Q: The target is an HU family DNA-binding protein from unclassified Bacteroides. Its sequence is: MSIPYVVRKKANVIKGEREEMWYAVAKKLQKKGGGVTEEDLAWMISDHTTFSRGEIQGLIIELAATIEKVLEMGRSVTIKDLGTFQTSLTSKGFKDPTQITPSEVSVSRIYFTADRGLAYRMKQVPCLRVPFKYYFPKELLTKEMQEEDATLPAPDGIE

The starting binder is: SLFMRKRAAKRTIEASLSTLDELSKVVTGPENVRLVKVFTKYFREIRAENAQAKDDDDMDIVEEELENLMSLYNSFLFDLAKQ

Folding the sequences together gives this model.
């Protein structure tokens, strides 16, 4: 399996000079309906267990609700081999700590931090360039781009 | 916000079309003339798609197409500036 990437040109400043360089960027996985949903996960898991799709989908939904409840208590949620869910808070700056009342503080983000083992294994997953023809207009494809594309398979999930 | 995403894209598209209009008056050589026309065509198409975008999923597509086109367009502008 491979993770698809596209290439994009970006300007940067190197030693005070403006230069434009090409960089690899993760391919956005979502066409309309392209992401894997909890329903899709339930089907995948049901194929490898004795549980029905409906039972698994219900458990996934309840897991999400339970994670929410735990985060509301100010606690983190760690799932072994997957990672940790946490919240962060934000407020504006004040000159006096007594001015930071509850009405001035809110949740900024919910963070997920992958398990270290998972993160390490994902770094070993190979990447493959999406052929230029799937994201550059046909009339702007060079002969060289077309020749390079001929060496690549169509990526999964790109039509 | 959908409205803000559409406005930002429109600004980039219109700035690019304005520059291409000025370039069409001054570029020389058949390849440069062709590229100005082709880029103008694709920016106009993205402009129509941006105007028709109804939700964030539509805008994801518009923004991705625009980023891809901008990569080639910026390369073209850079090459012209070196001539």
């Amino acid at each position: 399996m491979s993770i698809p990437y596209v290439v994009r040109k970006k300007a940067n400043v190197i030693k005070g000079e403006r230069e434009e360089m090409w960089y690899a960027v993760a391919k956005k996985l979502q066409k309309k309906g392209g992401g894997v949903t909890e329903e899709d996960l339930a089907w995948m898991i049901s194929d490898h267990t004795t549980f029905s799709r409906g039972e698994i989908q219900g458990l996934i939904i309840e897991l999400a609700a339970t994670i929410e409840k735990v985060l509301e208590m100010g606690r983190s949620v760690t799932i072994k081999d997957l990672g940790t869910f946490q919240t962060s808070l934000t407020s504006k700056g004040f000159k006096d700590p007594t001015q930071i009342t509850p009405s001035e503080v809110s949740v900024s983000r919910i963070y997920f931090t992958a398990d270290r083992g998972l993160a390490y294994r994902m770094k070993q997953v190979p990447c493959l360039r999406v052929p230029f023809k799937y994201y550059f207009p046909k009339e702007l494809l060079t002969k060289e781009m077309q020749e390079e594309d001929a060496t690549l398979p169509a990526p999964d999930g790109i039509e | 916000s959908l409205f803000m995403r559409k406005r930002a894209a429109k600004r980039t598209i219109e700035a690019s079309l304005s520059t291409l209009d000025e370039l069409s008056k001054v570029v020389t050589g058949p390849e440069n003339v062709r590229l100005v026309k082709v880029f103008t065509k694709y920016f106009r198409e993205i402009r129509a798609e941006n105007a028709q975008a109804k939700d964030d999923d539509d805008m994801d597509i518009v923004e991705e197409e625009l980023e891809n086109l901008m990569s080639l367009y910026n390369s073209f502008l850079f090459d012209l500036a070196k001539q």

A: The structures here are computed rather than measured, so every effect on binding is a prediction.

Q: What does glycine in place of the binder's Ser1 do?

A: The modelled interaction is essentially unchanged. Neither residue makes a lasting contact with the target from this terminal loop, and the starting design remains the parent.

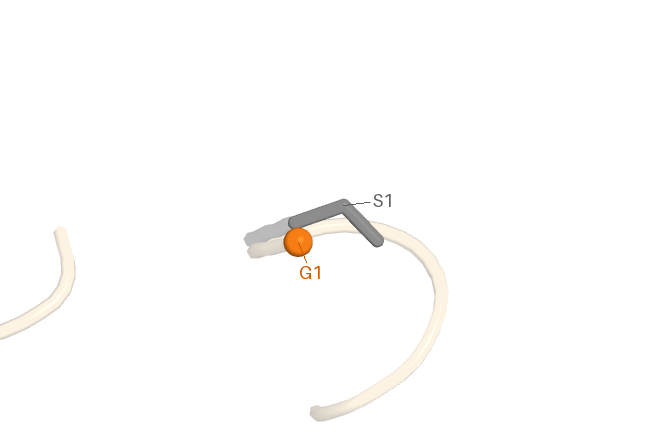
Glycine in place of Ser1, with the old side chain gray and the new orange; target residues, blue in these close-ups, are too distant to appear. Throughout, dashed lines are the polar contacts of just the one model drawn; only those that persist from model to model count as bonds in the text.

Q: And asparagine in place of Asp60, in the binder's third helix?

A: The predicted effect is neutral. Aspartate has no consistent partner, and asparagine only grazes the target's Leu29, so the parent stays.

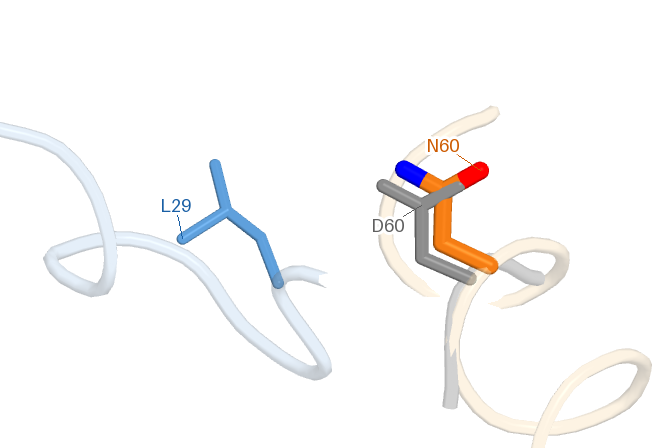
Asparagine in place of Asp60, with target Leu29.

Q: How does alanine in place of Phe39, in the second helix, fare?

A: This mutant is far inferior by the score and is dropped. Phenylalanine rests against the target's Leu140, whereas with alanine the complex cannot be modelled reliably. A methyl group probably leaves too much hydrophobic space unfilled.

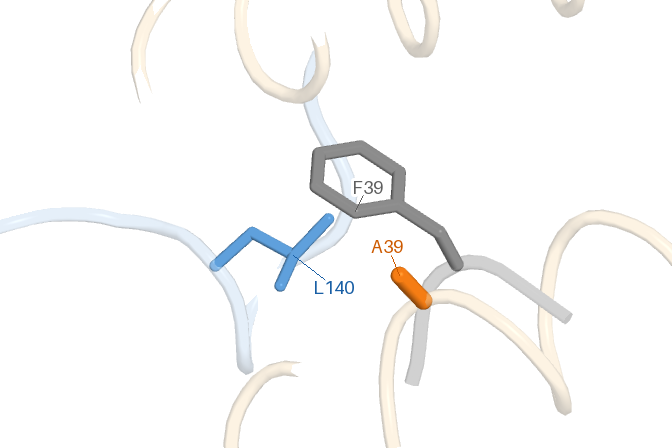
Alanine in place of Phe39, with target Leu140.

Q: What about phenylalanine in place of Glu64, in the third helix?

A: The score is about level, so Glu64 stays. Its salt bridge to the target's Lys27 gives way to a ring lying against that lysine and Val6. Nonpolar contact may make up for the lost charge pair, though other contacts shift too.

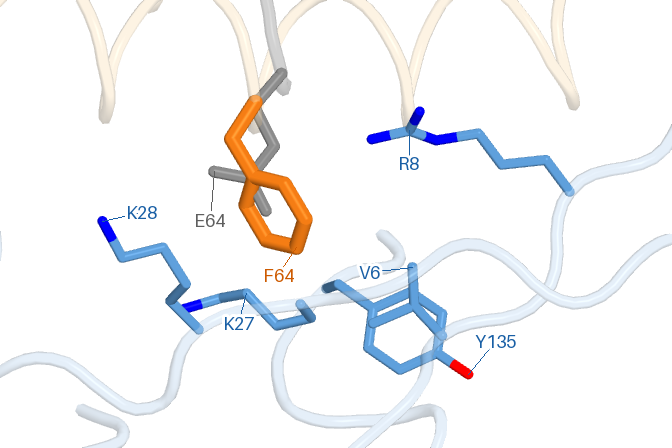
Phenylalanine in place of Glu64, with target Val6, Arg8, Lys27, Lys28 and Tyr135.

Q: What comes of isoleucine in place of Asn68, a turn further along?

A: The modelled interaction gets weaker, and the parent is retained. Asparagine hydrogen-bonds to the target's Arg8 and Tyr135 backbone while touching Tyr135 and Phe136. Isoleucine keeps only the nonpolar contact with Tyr135. New hydrogen bonds elsewhere apparently fail to replace the amide's.

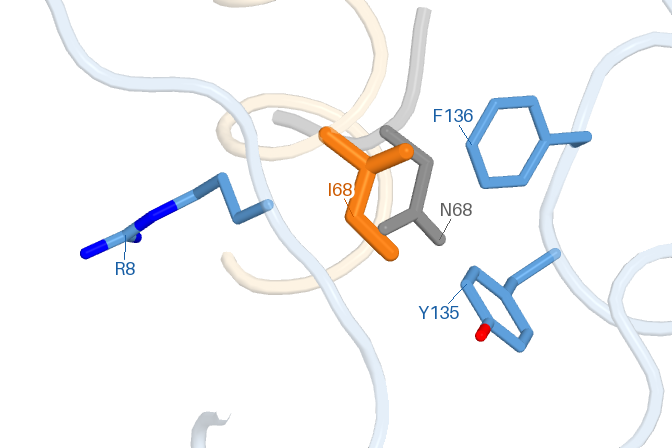
Isoleucine in place of Asn68, with target Arg8, Tyr135 and Phe136.

Q: Back in the second helix, what does isoleucine in place of Phe39 do?

A: It makes no appreciable predicted difference and is not adopted. Isoleucine meets the target's Leu140 as phenylalanine does, suggesting that a bulky branched side chain can stand in for the ring.

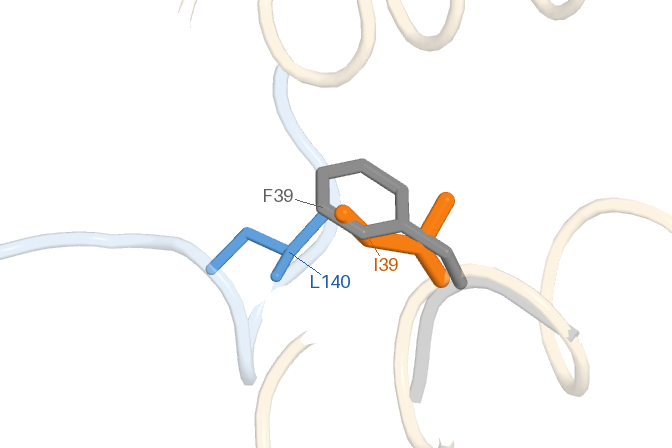
Isoleucine in place of Phe39, with target Leu140.

Q: And tyrosine in place of Phe39?

A: The predicted effect is positive, and this mutant becomes the parent. Tyrosine still leans on the target's Leu140, with no evident partner for its hydroxyl, so local contacts do not explain the gain. A small repositioning may contribute: binder Ile61, Leu69 and Ser75 now reach target Gln30, Pro137 and Glu20 respectively, although binder Asn68 and Ser71 lose some contact.

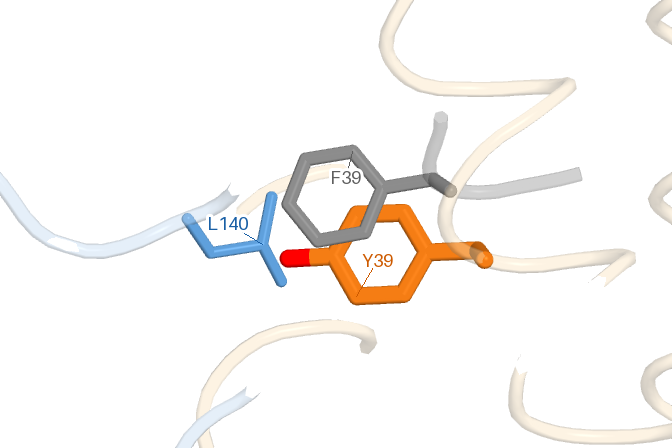
Tyrosine in place of Phe39, with target Leu140.

Q: With Tyr39 present, how does valine in place of Asp60 fare?

A: The modelled interaction gets stronger, so Val60 joins Tyr39 in the parent. In the previous parent, aspartate just brushes the target's Lys28; valine settles against its Leu29. Binder Asp57 and Ile61 also close around that leucine, and Asp57 hydrogen-bonds to the target's Gly33 backbone, while contacts with target Gln30 lapse. Since asparagine made no difference, the benefit probably comes from hydrophobic contact rather than simply removing a charge.

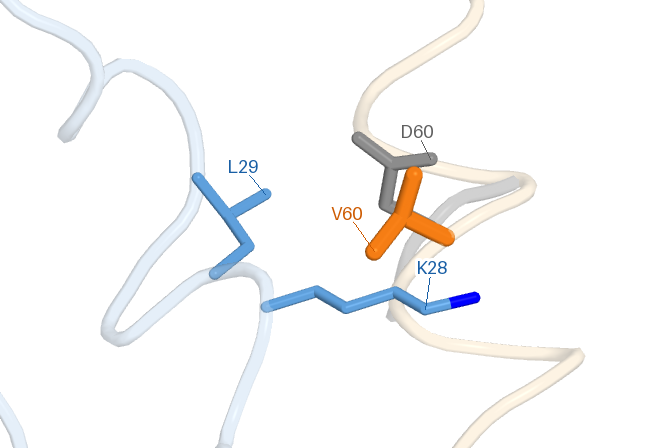
Valine in place of Asp60, with target Lys28 and Leu29.

Q: What about arginine in place of Lys37, in the second helix?

A: The mutant and parent are comparable by the score, so lysine stays. Both side chains are positive, and neither engages the target persistently.

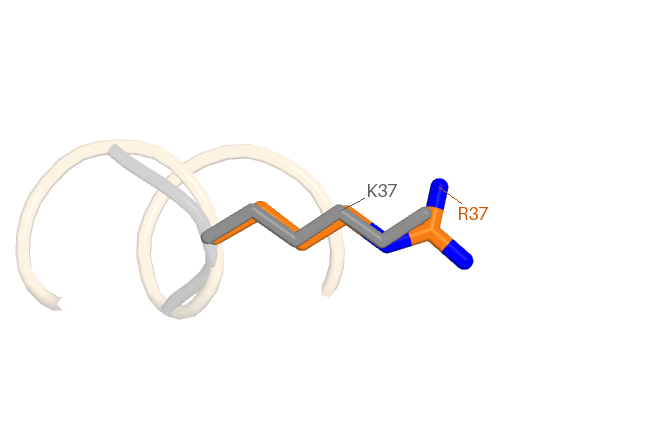
Arginine in place of Lys37.

Q: What happens with aspartate in place of Ser71, in the third helix?

A: The predicted effect is strongly negative, and serine is kept. Serine sits against the target's Arg8 and hydrogen-bonds to its Lys9 backbone. Aspartate trades that bond for salt bridges to Arg8 and Lys10, while binder Asp57 and Ile61 lose hold of target Leu29. The larger, charged group may shift the helix, at a cost the salt bridges do not repay.

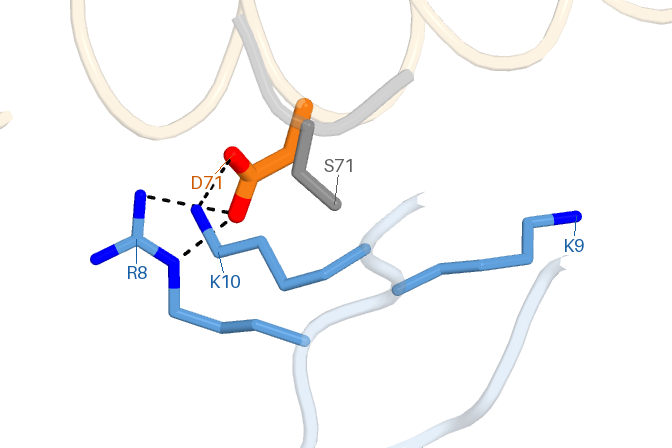
Aspartate in place of Ser71, with target Arg8, Lys9 and Lys10.

Q: And aspartate in place of Glu64?

A: This mutant is inferior by the score and is set aside. In the current parent, glutamate pairs with the target's Lys27, lies along Lys28 and hydrogen-bonds to the Lys28 backbone. Aspartate pairs with Lys27 and Arg8 but loses Lys28, and binder contacts with target Leu29 and Gly33 also fall away. The shorter side chain seems less able to hold this loop.

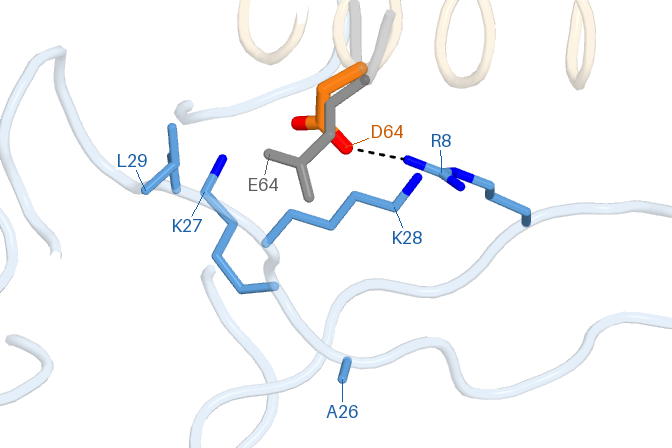
Aspartate in place of Glu64, with target Arg8, Ala26, Lys27, Lys28 and Leu29.

Q: How about glutamine in place of Glu64?

A: The modelled interaction gets much weaker, so Glu64 remains. Glutamine preserves the contacts with the target's Lys28 but loses the Lys27 salt bridge. Binder Asp57 and Val60 also leave target Leu29, and binder Asp58 parts from target Lys32. Charge alone is not the explanation, since phenylalanine was tolerated in the starting design. What may matter is engaging Lys27, through either charge or nonpolar contact.

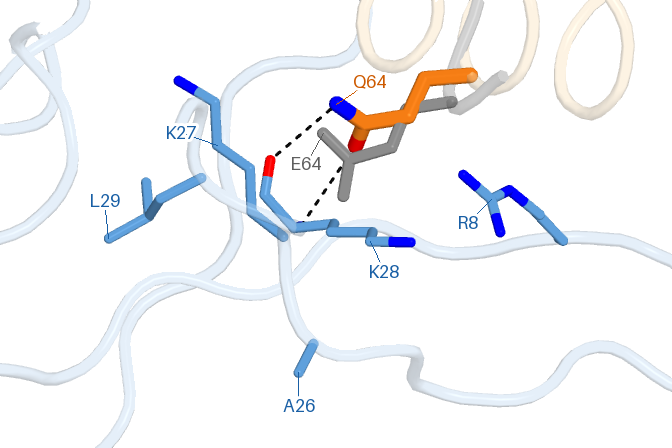
Glutamine in place of Glu64, with target Arg8, Ala26, Lys27, Lys28 and Leu29.

Q: What does tryptophan in place of Leu72, also in the third helix, do?

A: By the score it is far inferior, and it is discarded. Leucine nestles against the target's Phe136 and Leu140. Tryptophan keeps both and reaches target Trp22, but binder Ser71 no longer rests against target Arg8. The large indole probably crowds a space that leucine already fills.

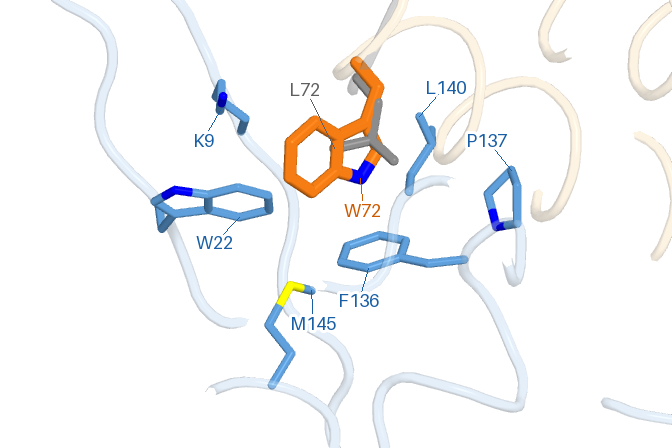
Tryptophan in place of Leu72, with target Lys9, Trp22, Phe136, Pro137, Leu140 and Met145.

Q: And methionine in place of Tyr39?

A: The predicted effect is negative, leaving Tyr39 in the parent. Methionine still touches the target's Leu140, but binder Leu69 loses target Pro137 and binder Asp57 loses target Gly33, while binder Asn68 gains contacts. A flexible chain may brace this site less well than a ring.

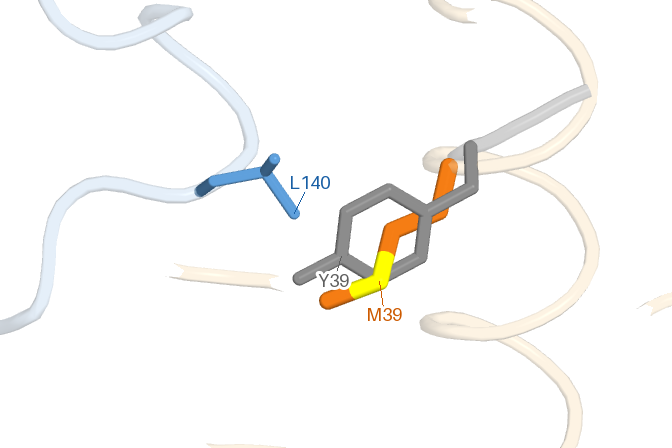
Methionine in place of Tyr39, with target Leu140.

Q: What about serine in place of Asp55, in the loop before the third helix?

A: The modelled interaction weakens, and aspartate stays. It forms a salt bridge with the target's Lys32, whereas serine finds no stable partner. Nearby binder contacts with target Leu29 and Gly33 also slip, suggesting that the charge pair helps position this end of the helix.

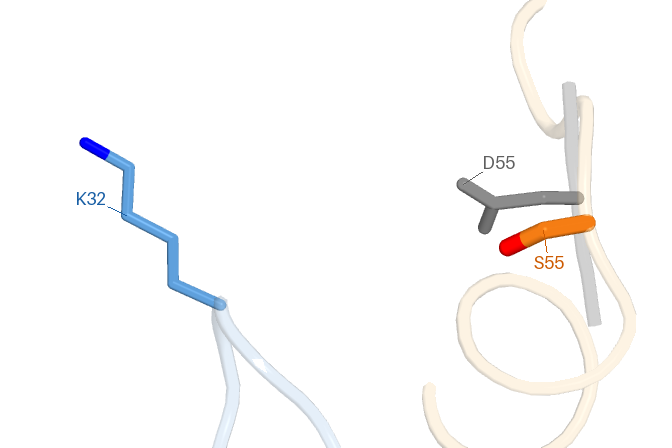
Serine in place of Asp55, with target Lys32.

Q: How does valine in place of Glu67, in the third helix, fare?

A: It scores as inferior to the parent and is not kept. Glutamate both lies against the target's Arg8 and forms a salt bridge with it. Valine retains only the nonpolar contact, so the missing charge pair is the likely cause.

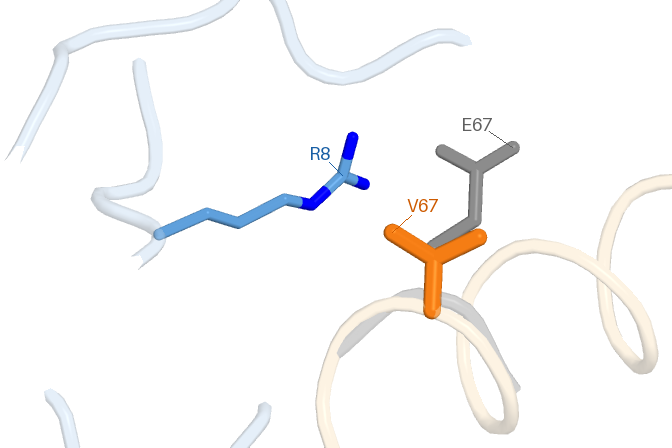
Valine in place of Glu67, with target Arg8.

Q: Which design is best overall?

A: The one with tyrosine in place of Phe39 and valine in place of Asp60. It is far superior to the start by the score, and its interface is modelled with confidence. Its sequence is: SLFMRKRAAKRTIEASLSTLDELSKVVTGPENVRLVKVYTKYFREIRAENAQAKDDDDMVIVEEELENLMSLYNSFLFDLAKQ

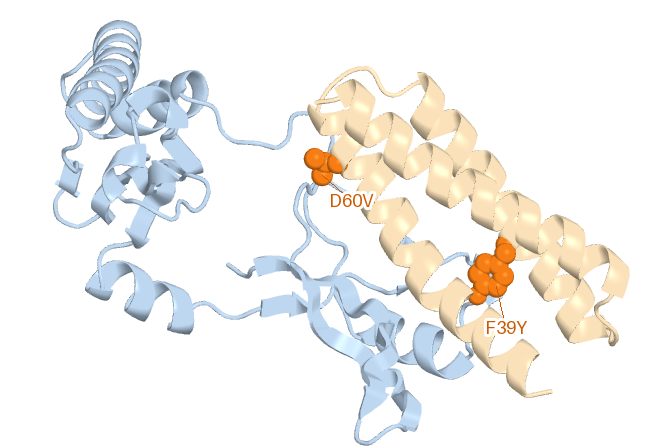
The final complex, with the target pale blue, the binder pale orange, and the substituted Tyr39 and Val60 side chains as orange spheres.

Q: What does this target want from a binder?

A: The predictions favor well-fitted nonpolar contact at two sites. Around the target's Leu140 and Phe136, that means bulk at binder position 39, with tyrosine the best tried, and leucine at 72. At the target's Leu29, it means valine at binder position 60, supported by Ile61.

They also favor acidic partners for the target's basic residues: binder Asp55 for Lys32, Glu64 for Lys27 and Glu67 for Arg8. Small hydrogen-bonding side chains suit binder positions 68 and 71, beside the target's Arg8 and Lys9. Binder Arg34, Val38, Lys41 and Tyr42 surround the target's Glu139, though their importance is untested.

The predictions disfavor alanine or methionine at binder position 39, aspartate or glutamine at 64, isoleucine at 68, aspartate at 71, tryptophan at 72, and the uncharged residues tried at 55 and 67. An added contact or salt bridge can still leave a design predicted to bind more weakly when contacts elsewhere are lost.